Side-chain replacements in an antibody Fv directed at a bacterial helix-hairpin-helix protein

The target is a bacterial helix-hairpin-helix motif-containing protein, possibly a single domain of it: MIAYQTAYLKAHYPAQFLAALLSCDVDNTDKVVKYINECKQMSIPVLPPDINESHHDFTVINDRIRFGLAAVKNVGGSAWIP

The starting Fv, numbered sequentially along each chain, is: VH: EVQLVQSGAEVKKPGASVKVSCKASGYIFTDYTMYWVRQAPGQGLEWIGEIFPLNGQTNFNEKFKSRATLTVDTSTSTAYLELSSLRSEDTAVYYCARGINMDYWGQGTLVTVSS VL: DIQMTQSPSSLSASVGDRVTITCKASQNVYEYLAWFQQKPGKAPKGLIYSADRLQSGVPSRFSGSGSGTDFTLTISSLQPEDFATYYCQQSGSDSLTFGQGTKVEIK

In silico complex, binder last:
């Protein structure tokens, strides 16, 4: 049941789904890099932190995900620049 | 077959408002963000904003944020752009487009603002 | 806002010519750049997304390249149906901005 609901959310709401995974695993560099690569494969832009717009967690701006301040501390800026 | 069908041309006076509709068919309306783009005669493309139909989240070009309203009616699979306090510079063709890749576009709606 | 400047503003070319259009961003937009084609009286059509990825159904004579601030659209052998105006668009920020357009005309 959970795996089926997860696949449904990813298929229909990929930016929201991936942002939630990113936020849950923000302290795990390997998972953050993995999910950013999935965003690229799905044509979901991952935006760098913006001092005026960034929050602690990853945030969703419709089809775009903004990198959170906590993620910068853990993985650095190169994670969204492959 | 994905289609975006927009409402017909409008003629308005300065200071009025206009509401353009974009009826979607052939896909799950709530799965894709709807983008709004305009093009003044002989000019380039200008992004106005977008709305995600599932939750109503909007994002706007700051130029339009105070005058533009984006809404959806999920029961009719229709997106709406309302632009208020119209000026002659708002004369343009207004387009809706589906998703970040803008893979399907409406036919455009000409809005003419003249004294 | 990020400014997108296209070069040239217009060009004349013959069928079979190699056409190159450039787009410069005022700030880093990474790979988040798209190209659109528009014919008179019609809505734009997507060609390229993520700088170098072809949209479905787009002929392979179209290609994109670049990253950061400097991007290029290339048409390797111009066809009669390619006479149109081309726009770049960045999505590497909270806003979307289009370039001013490049008109490709028949010589």
């Amino acid at each position: 049941m959970i795996a089926y609901q997860t696949a449904y959310l990813k298929a229909h709401y990929p930016a929201q789904f991936l942002a939630a995974l990113l936020s849950c695993d923000v302290d795990n560099t390997d998972k953050v890099v993995k999910y950013i690569n999935e965003c690229k494969q799905m044509s979901i832009p991952v935006l760098p932190p913006d001092i005026n717009e960034s929050h602690h967690d990853f945030t969703v701006i419709n089809d775009r995900i903004r990198f959170g301040l906590a993620a910068v501390k853990n993985v650095g800026g190169s994670a969204w620049i492959p | 077959e994905v289609q975006l069908v927009q409402s017909g041309a409008e003629v308005k006076k300065p200071g009025a408002s206009v509401k353009v509709s974009c009826k979607a068919s052939g896909y799950i309306f709530t799965d894709y963000t709807m983008y709004w783009v305009r093009q003044a005669p002989g000019q380039g493309l200008e992004w106005i904003g977008e709305i995600f139909p599932l939750n109503g989240q909007t994002n706007f070009n700051e130029k339009f944020k105070s005058r533009a309203t984006l809404t959806v009616d999920t029961s009719t699979s229709t997106a709406y752009l309302e632009l208020s306090s119209l000026r002659s510079e708002d004369t343009a063709v207004y387009y809706c487009a589906r998703g970040i890749n803008m893979d399907y576009w409406g036919q455009g709606t000409l809005v003419t603002v003249s004294s | 806002d990020i400014q997108m400047t296209q070069s040239p503003s217009s060009l004349s070319a013959s069928v079979g010519d190699r056409v190159t259009i450039t787009c410069k961003a005022s700030q880093n937009v990474y790979e988040y750049l798209a190209w659109f084609q528009q014919k008179p009286g019609k809505a734009p059509k997507g060609l390229i997304y993520s700088a170098d990825r072809l949209q479905s159904g787009v002929p392979s004579r179209f290609s994109g390249s670049g990253s950061g601030t400097d991007f290029t659209l290339t048409i390797s052998s111009l066809q009669p149906e390619d006479f149109a105006t081309y726009y770049c668009q960045q999505s590497g920020s909270d806003s979307l901005t289009f370039g001013q357009g490049t008109k490709v005309e028949i010589k």

All structures and effects on binding described here are computed, and none has been tested by experiment.

The first mutant combines heavy E50H in CDR-H2 with light D94T in CDR-L3, removing two negative charges. The starting design cannot be placed reliably on the target, so neither original residue has known partners. The pair is predicted to be deleterious and is discarded. Its binding mode is equally uncertain, leaving no contacts to explain the result.

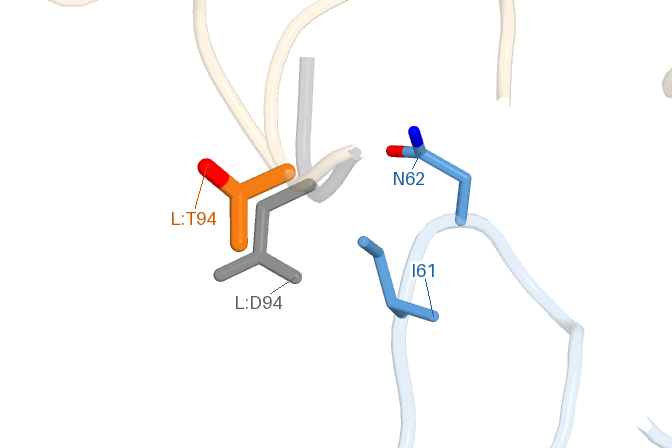
Light D94T near target Ile61 and Asn62, with the old binder laid onto the new pose; in close-ups the old side chain is gray, the new one orange and target residues blue. The close-ups each come from a single predicted structure, whose polar contacts are dashed; the discussion ignores those that don't recur across predictions.

Heavy F52L exchanges an aromatic ring in CDR-H2, also without assignable contacts, for a smaller aliphatic group. The replacement is predicted to be neutral, and Phe52 stays. With the complex still poorly defined, this says little about what the position needs.

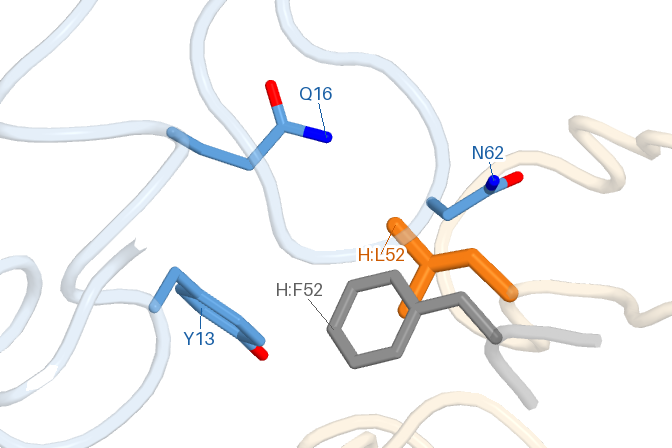
Heavy F52L with target Tyr13, Gln16 and Asn62.

Heavy T30I + light Y32R removes a hydroxyl from CDR-H1 and puts a positive charge in place of a ring in CDR-L1. What the old residues touch is unknown. This mutant is expected to reduce affinity and is set aside. It too lacks a dependable orientation, so the cause remains open.

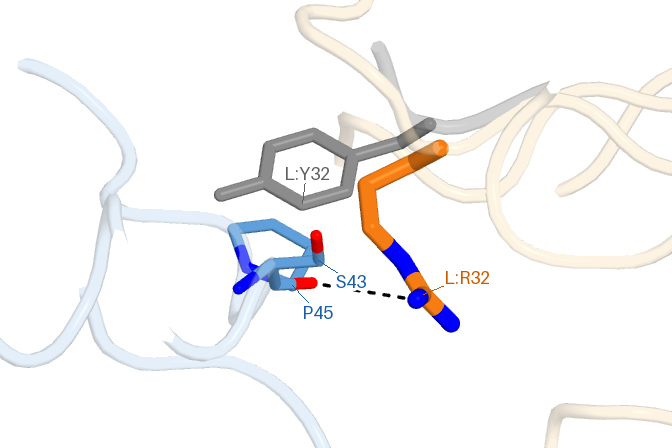
Light Y32R near target Ser43 and Pro45, with the old binder laid onto the new pose.

In heavy Q57N + light S91D, a CDR-H2 amide is shortened and CDR-L3 gains a carboxylate, again at positions with no established partners. Binding is predicted to diminish, and the starting design is retained. No clear interface emerges that could show which replacement is responsible.

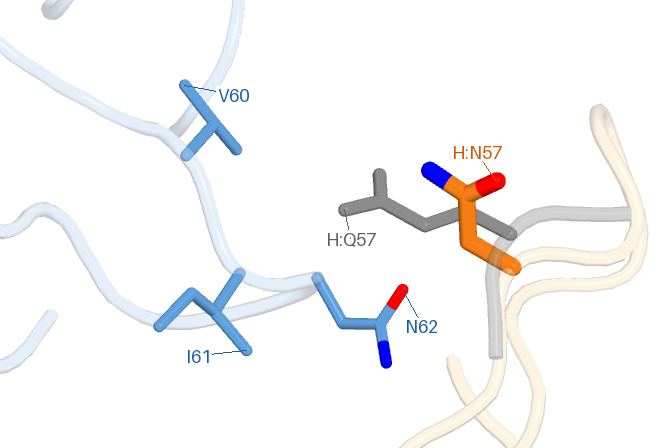
Heavy Q57N with target Val60, Ile61 and Asn62.

Light L96I moves the branch point of a hydrophobic CDR-L3 side chain whose relation to the target is undetermined. No appreciable change in affinity is expected, and it is not adopted. The placement stays ambiguous, unsurprisingly for so conservative an exchange.

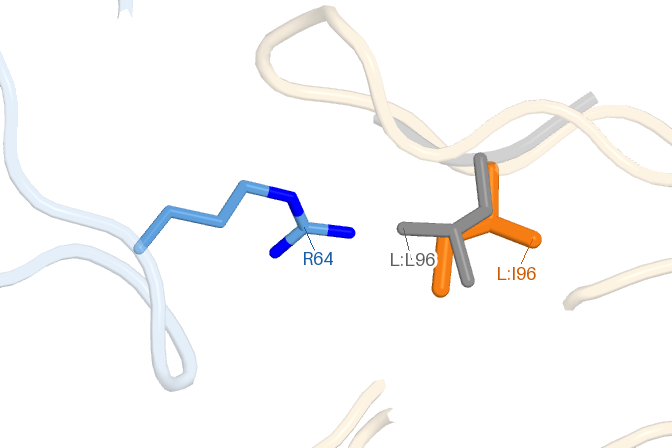
Light L96I with target Arg64.

Heavy Q57M + N59L turns two CDR-H2 amides, neither with defined contacts, into hydrophobic residues. The combination is predicted to be beneficial and becomes the best design so far. The Fv now has a credible position on the target. Heavy Met57 lies against target Ile61 and Asn62, while heavy Leu59 grazes these two residues and Arg64. Nonpolar side chains probably cover the Ile61 strand at a lower cost in lost hydration than amides would. Met57 makes the fuller contact, but the two contributions cannot be separated.

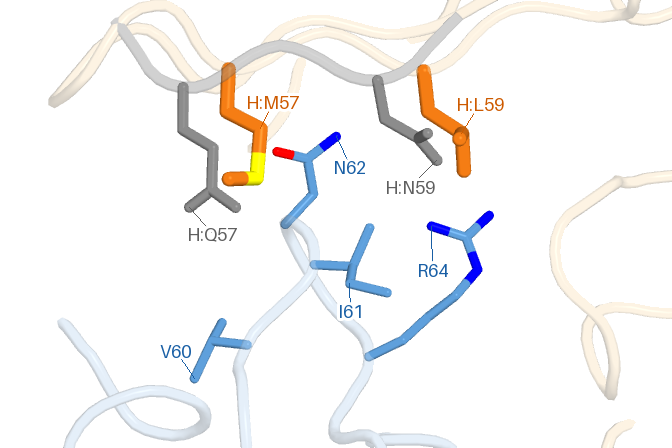
Heavy Q57M + N59L with target Val60, Ile61, Asn62 and Arg64.

Heavy T33N + G99H acts on two residues facing the target's Asn62–Asp63 loop. Thr33 in CDR-H1 packs against Asn62 and hydrogen-bonds to Asp63, which Gly99 in CDR-H3 just reaches. The mutant is expected to reduce affinity and is dropped. Its orientation is no longer well defined. Asparagine may misplace the hydrogen bond, or histidine may crowd a space where glycine has no side chain.

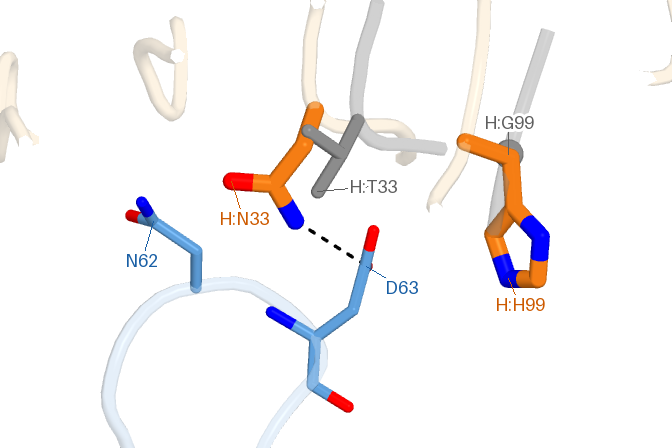
Heavy T33N + G99H with target Asn62 and Asp63.

Heavy I100K introduces a charge into CDR-H3, where Ile100 rests on target Ser43, Pro45 and Asp63 and bonds to Asp63 through its backbone. The prediction is for diminished binding, so isoleucine is kept. No trustworthy complex is obtained with lysine. Although the nearby aspartate might seem to invite a positive charge, the site appears to favor a branched nonpolar group that can pack between these residues.

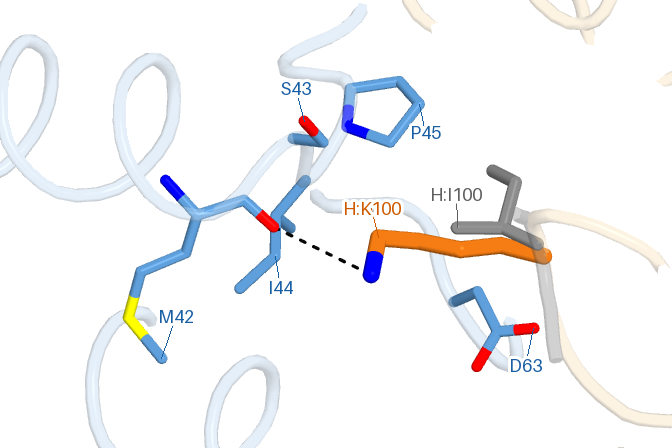
Heavy I100K with target Met42, Ser43, Ile44, Pro45 and Asp63.

Heavy D31S shortens and neutralizes a CDR-H1 residue that packs on target His12 and hydrogen-bonds to it. This replacement is expected to enhance affinity and is carried forward. Ser31 still lies against His12 but bonds to its backbone. Three further heavy-chain contacts appear: Ile28 meets His12, Thr30 hydrogen-bonds to target Tyr13, and Phe52 packs on target Gln16. The small side chain seems to let the loop settle closer to this end of the helix, bringing neighboring residues into play.

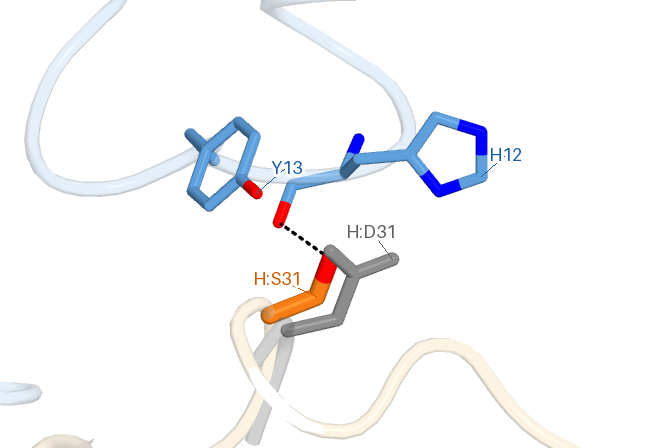
Heavy D31S with target His12 and Tyr13.

Heavy S31Q places a longer amide at the same position, where serine holds the backbone of target His12. It is predicted to be deleterious, and Ser31 remains. Glutamine packs on His12 and hydrogen-bonds to it, though no longer through the target backbone. Heavy Ile28 loses its contact with His12, and heavy Asn101 its hydrogen bond to target Ser43. The extra length probably holds CDR-H1 away from the surface.

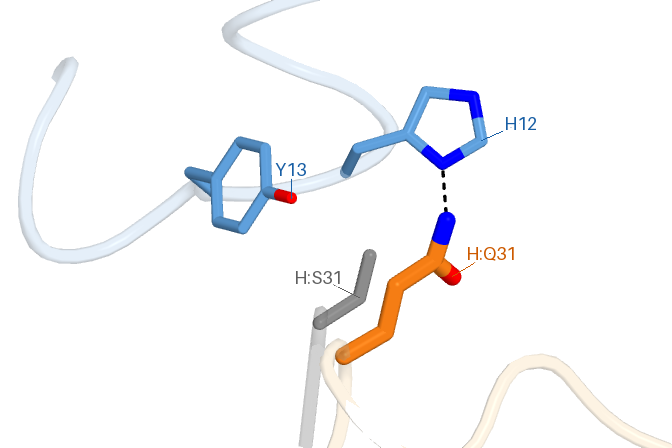
Heavy S31Q with target His12 and Tyr13.

Heavy T33H + L59T alters the threonine that engages target Asn62 and Asp63, together with the leucine that skims Ile61, Asn62 and Arg64. A large reduction in affinity is expected, and the mutant is rejected. The model loses its defined binding mode. An imidazole may be too bulky for the place of Thr33, although reduced nonpolar cover at position 59 could also contribute.

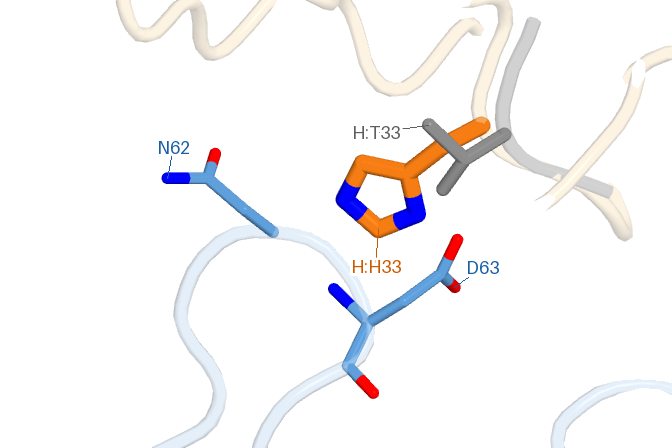
Heavy T33H with target Asn62 and Asp63.

Heavy S31N + light Y32R changes both chains. Heavy Ser31 bonds to the His12 backbone, while light Tyr32 packs on target Pro45 and hydrogen-bonds to the backbone of Val46. Together the replacements are predicted to diminish binding sharply, and neither is kept. The new contacts cannot be assigned with confidence. Aromatic rings pack well against proline, and arginine is plausibly a poor substitute, especially with target Lys40 nearby, but the heavy-chain change may share the blame.

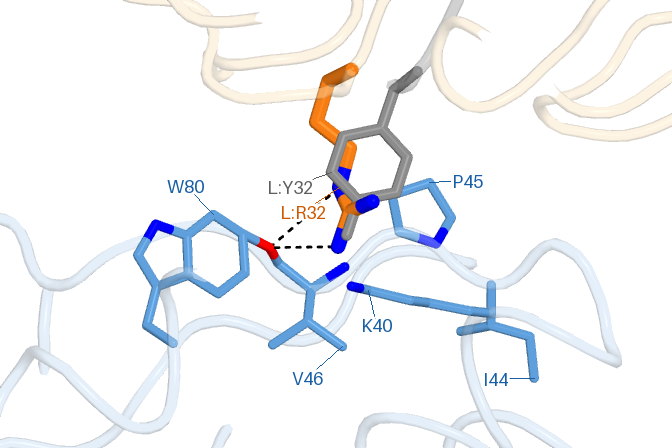
Light Y32R with target Lys40, Ile44, Pro45, Val46 and Trp80.

Heavy T33L + light Y30N removes the hydroxyl that bonds to target Asp63 and a CDR-L1 ring that lies on target Pro48. The mutant is predicted to be strongly deleterious and is abandoned. It has no reliable placement. Leucine cannot hydrogen-bond through its side chain, and asparagine offers little surface to a proline. All three substitutes for heavy Thr33 accompany a loss of the pose, which suggests a need for threonine, though each comes with a second replacement.

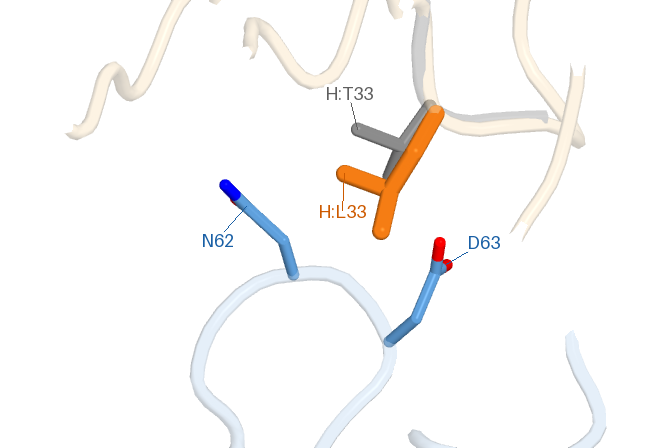
Heavy T33L near target Asn62 and Asp63, with the mutant laid onto the earlier design's pose.

Heavy S31N is next examined alone, replacing the serine that packs on target His12 and bonds to its backbone. Affinity is expected to fall, so the best design so far is unchanged. Asn31 hydrogen-bonds to His12, and light Tyr30 gains a contact with target Ile81. However, three heavy-chain interactions disappear: Ile28 with His12, Thr30 with Tyr13, and Asn101 with Ser43. Aspartate, glutamine and asparagine all bond to His12, yet only serine reaches its backbone, so small size seems to matter more than hydrogen bonding as such. The loss is milder than with light Y32R added, which implicates that arginine in the earlier, steeper decline.

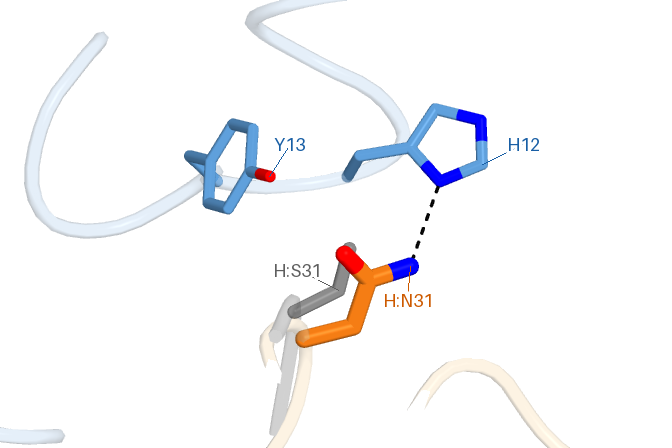
Heavy S31N with target His12 and Tyr13.

Light S91F puts an aromatic ring in CDR-L3, where serine makes only glancing contact with target Pro45 and Arg64. The replacement is predicted to boost binding and joins the best design so far. Phe91 packs on Pro45, and light Arg53 in CDR-L2 forms new hydrogen bonds to the backbone of target Lys40 and Gln41. In exchange, heavy Ile100 leaves Pro45 and heavy Asn101 loses its bond to Ser43. The ring likely fills space over the proline that serine leaves open, and may reseat the light chain against the end of the neighboring helix.

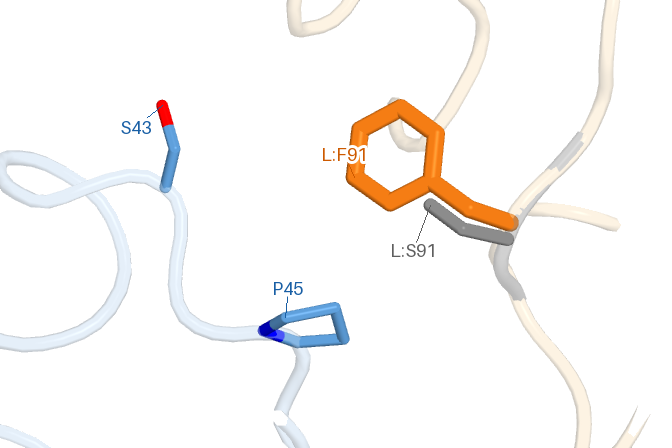
Light S91F with target Ser43 and Pro45.

Heavy F52N + N101L makes a CDR-H2 position polar and a CDR-H3 position nonpolar. Phe52 packs on target Tyr13 and Gln16, whereas Asn101 now only brushes Ser43. The pair is expected to enhance affinity, and both replacements are carried forward. Asn52 lies against target Asn62, Leu101 remains marginal to Ser43, and heavy Ile100 regains its packing on Pro45. A smaller residue at 52 may ease the fit around the Asn62 loop, or leucine may help position CDR-H3. The contacts do not settle which matters more.

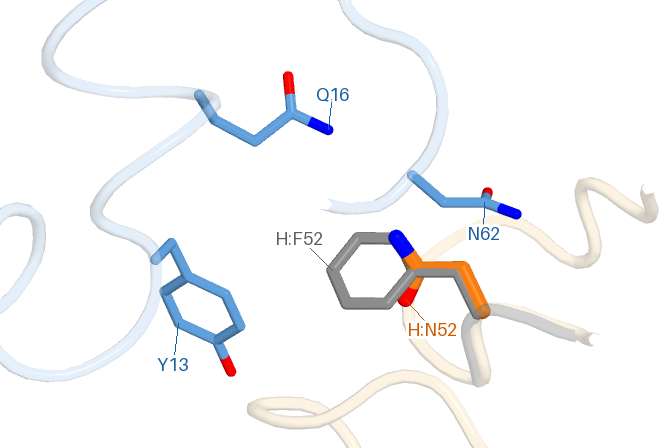
Heavy F52N with target Tyr13, Gln16 and Asn62.

Heavy T30K + light D94Y replaces two polar partners of the target: heavy Thr30 hydrogen-bonds to Tyr13, and light Asp94 forms a salt bridge with Arg66. The mutant is predicted to be deleterious and is not retained. Lys30 scarcely reaches Tyr13. Tyr94 spreads over target Leu47, Ile61, Arg64 and Arg66 and hydrogen-bonds to Arg66, while heavy Leu59 packs more fully on Ile61. The added surface apparently fails to offset the lost hydrogen bond and charge pair, though their separate costs are unknown.

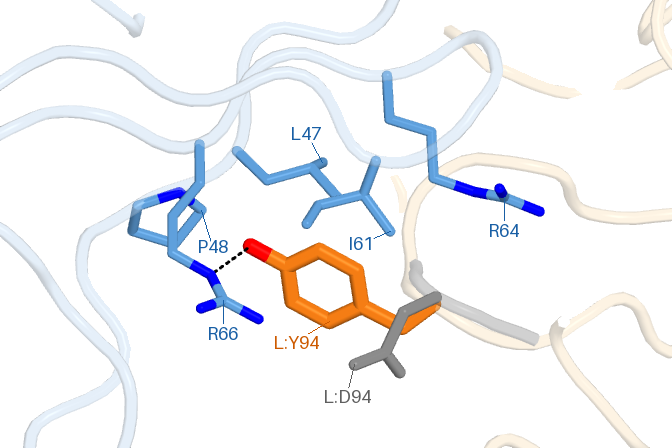
Light D94Y with target Leu47, Pro48, Ile61, Arg64 and Arg66.

Heavy L54V shortens a CDR-H2 side chain that rests on target Tyr13 and Gln16. Binding is predicted to diminish, and leucine stays. Valine keeps the Tyr13 contact but not the one with Gln16, and the hydrogen bonds from heavy Thr30 to Tyr13 and heavy Ser31 to the His12 backbone are lost. The reach of leucine probably helps to brace the adjacent CDR-H1 in position.

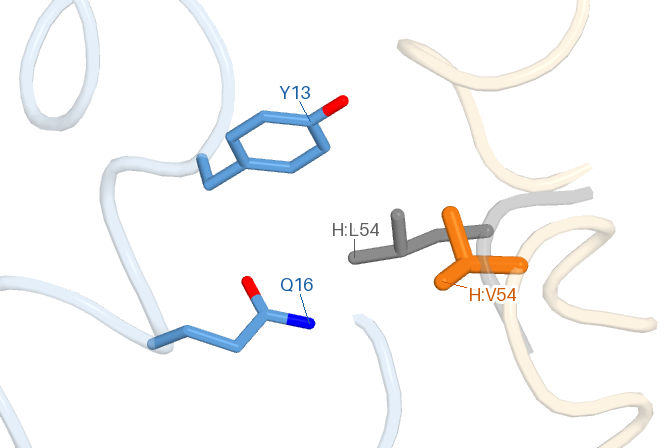
Heavy L54V with target Tyr13 and Gln16.

The best design overall carries heavy D31S + F52N + Q57M + N59L + N101L and light S91F. It is predicted to bind far better than the starting design, with a modeled interface of moderate confidence. Its sequence is: VH: EVQLVQSGAEVKKPGASVKVSCKASGYIFTSYTMYWVRQAPGQGLEWIGEINPLNGMTLFNEKFKSRATLTVDTSTSTAYLELSSLRSEDTAVYYCARGILMDYWGQGTLVTVSS VL: DIQMTQSPSSLSASVGDRVTITCKASQNVYEYLAWFQQKPGKAPKGLIYSADRLQSGVPSRFSGSGSGTDFTLTISSLQPEDFATYYCQQFGSDSLTFGQGTKVEIK

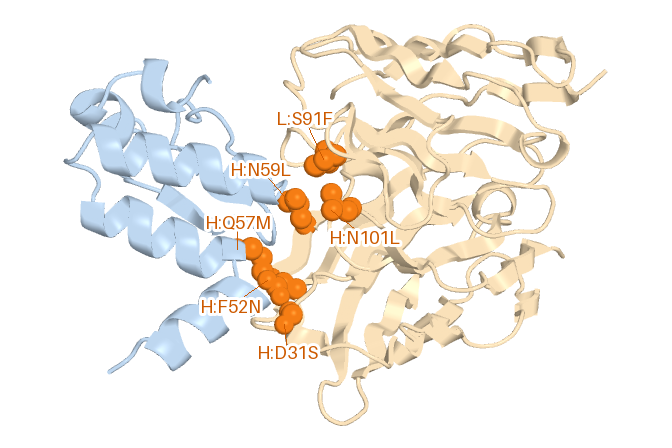
The final complex, with the target pale blue, the binder pale orange and side chains that differ from the start as orange spheres.

The predictions favor a binder that engages three parts of this target. At His12, Tyr13 and Gln16, they prefer a small serine at heavy 31 and a full-length leucine at heavy 54, supported by heavy Ile28 and the hydroxyl of heavy Thr30. Along Ile61 to Arg66, they favor nonpolar cover from heavy Met57 beside a set of polar partners. Heavy Thr33 and Tyr35 hydrogen-bond to Asp63, heavy Asn52 and Glu50 meet Asn62, and the light Ser93 backbone bonds to Arg64. The carboxylates of heavy Glu50 and light Asp94 pair with Arg64 and Arg66, respectively. Around Pro45, the models favor aromatic and branched hydrophobic residues, namely light Tyr32, light Phe91 and heavy Ile100. Beside these, light Ser50 bonds to Ser43 and light Arg53 to the backbone of Lys40 and Gln41.

The same predictions argue against side chains larger than serine at heavy 31, a shorter one at heavy 54, and positive charges at heavy 100 or light 32. Less firmly, because the evidence comes from paired replacements, they discourage altering heavy Thr33 or removing either carboxylate that faces the target's arginines.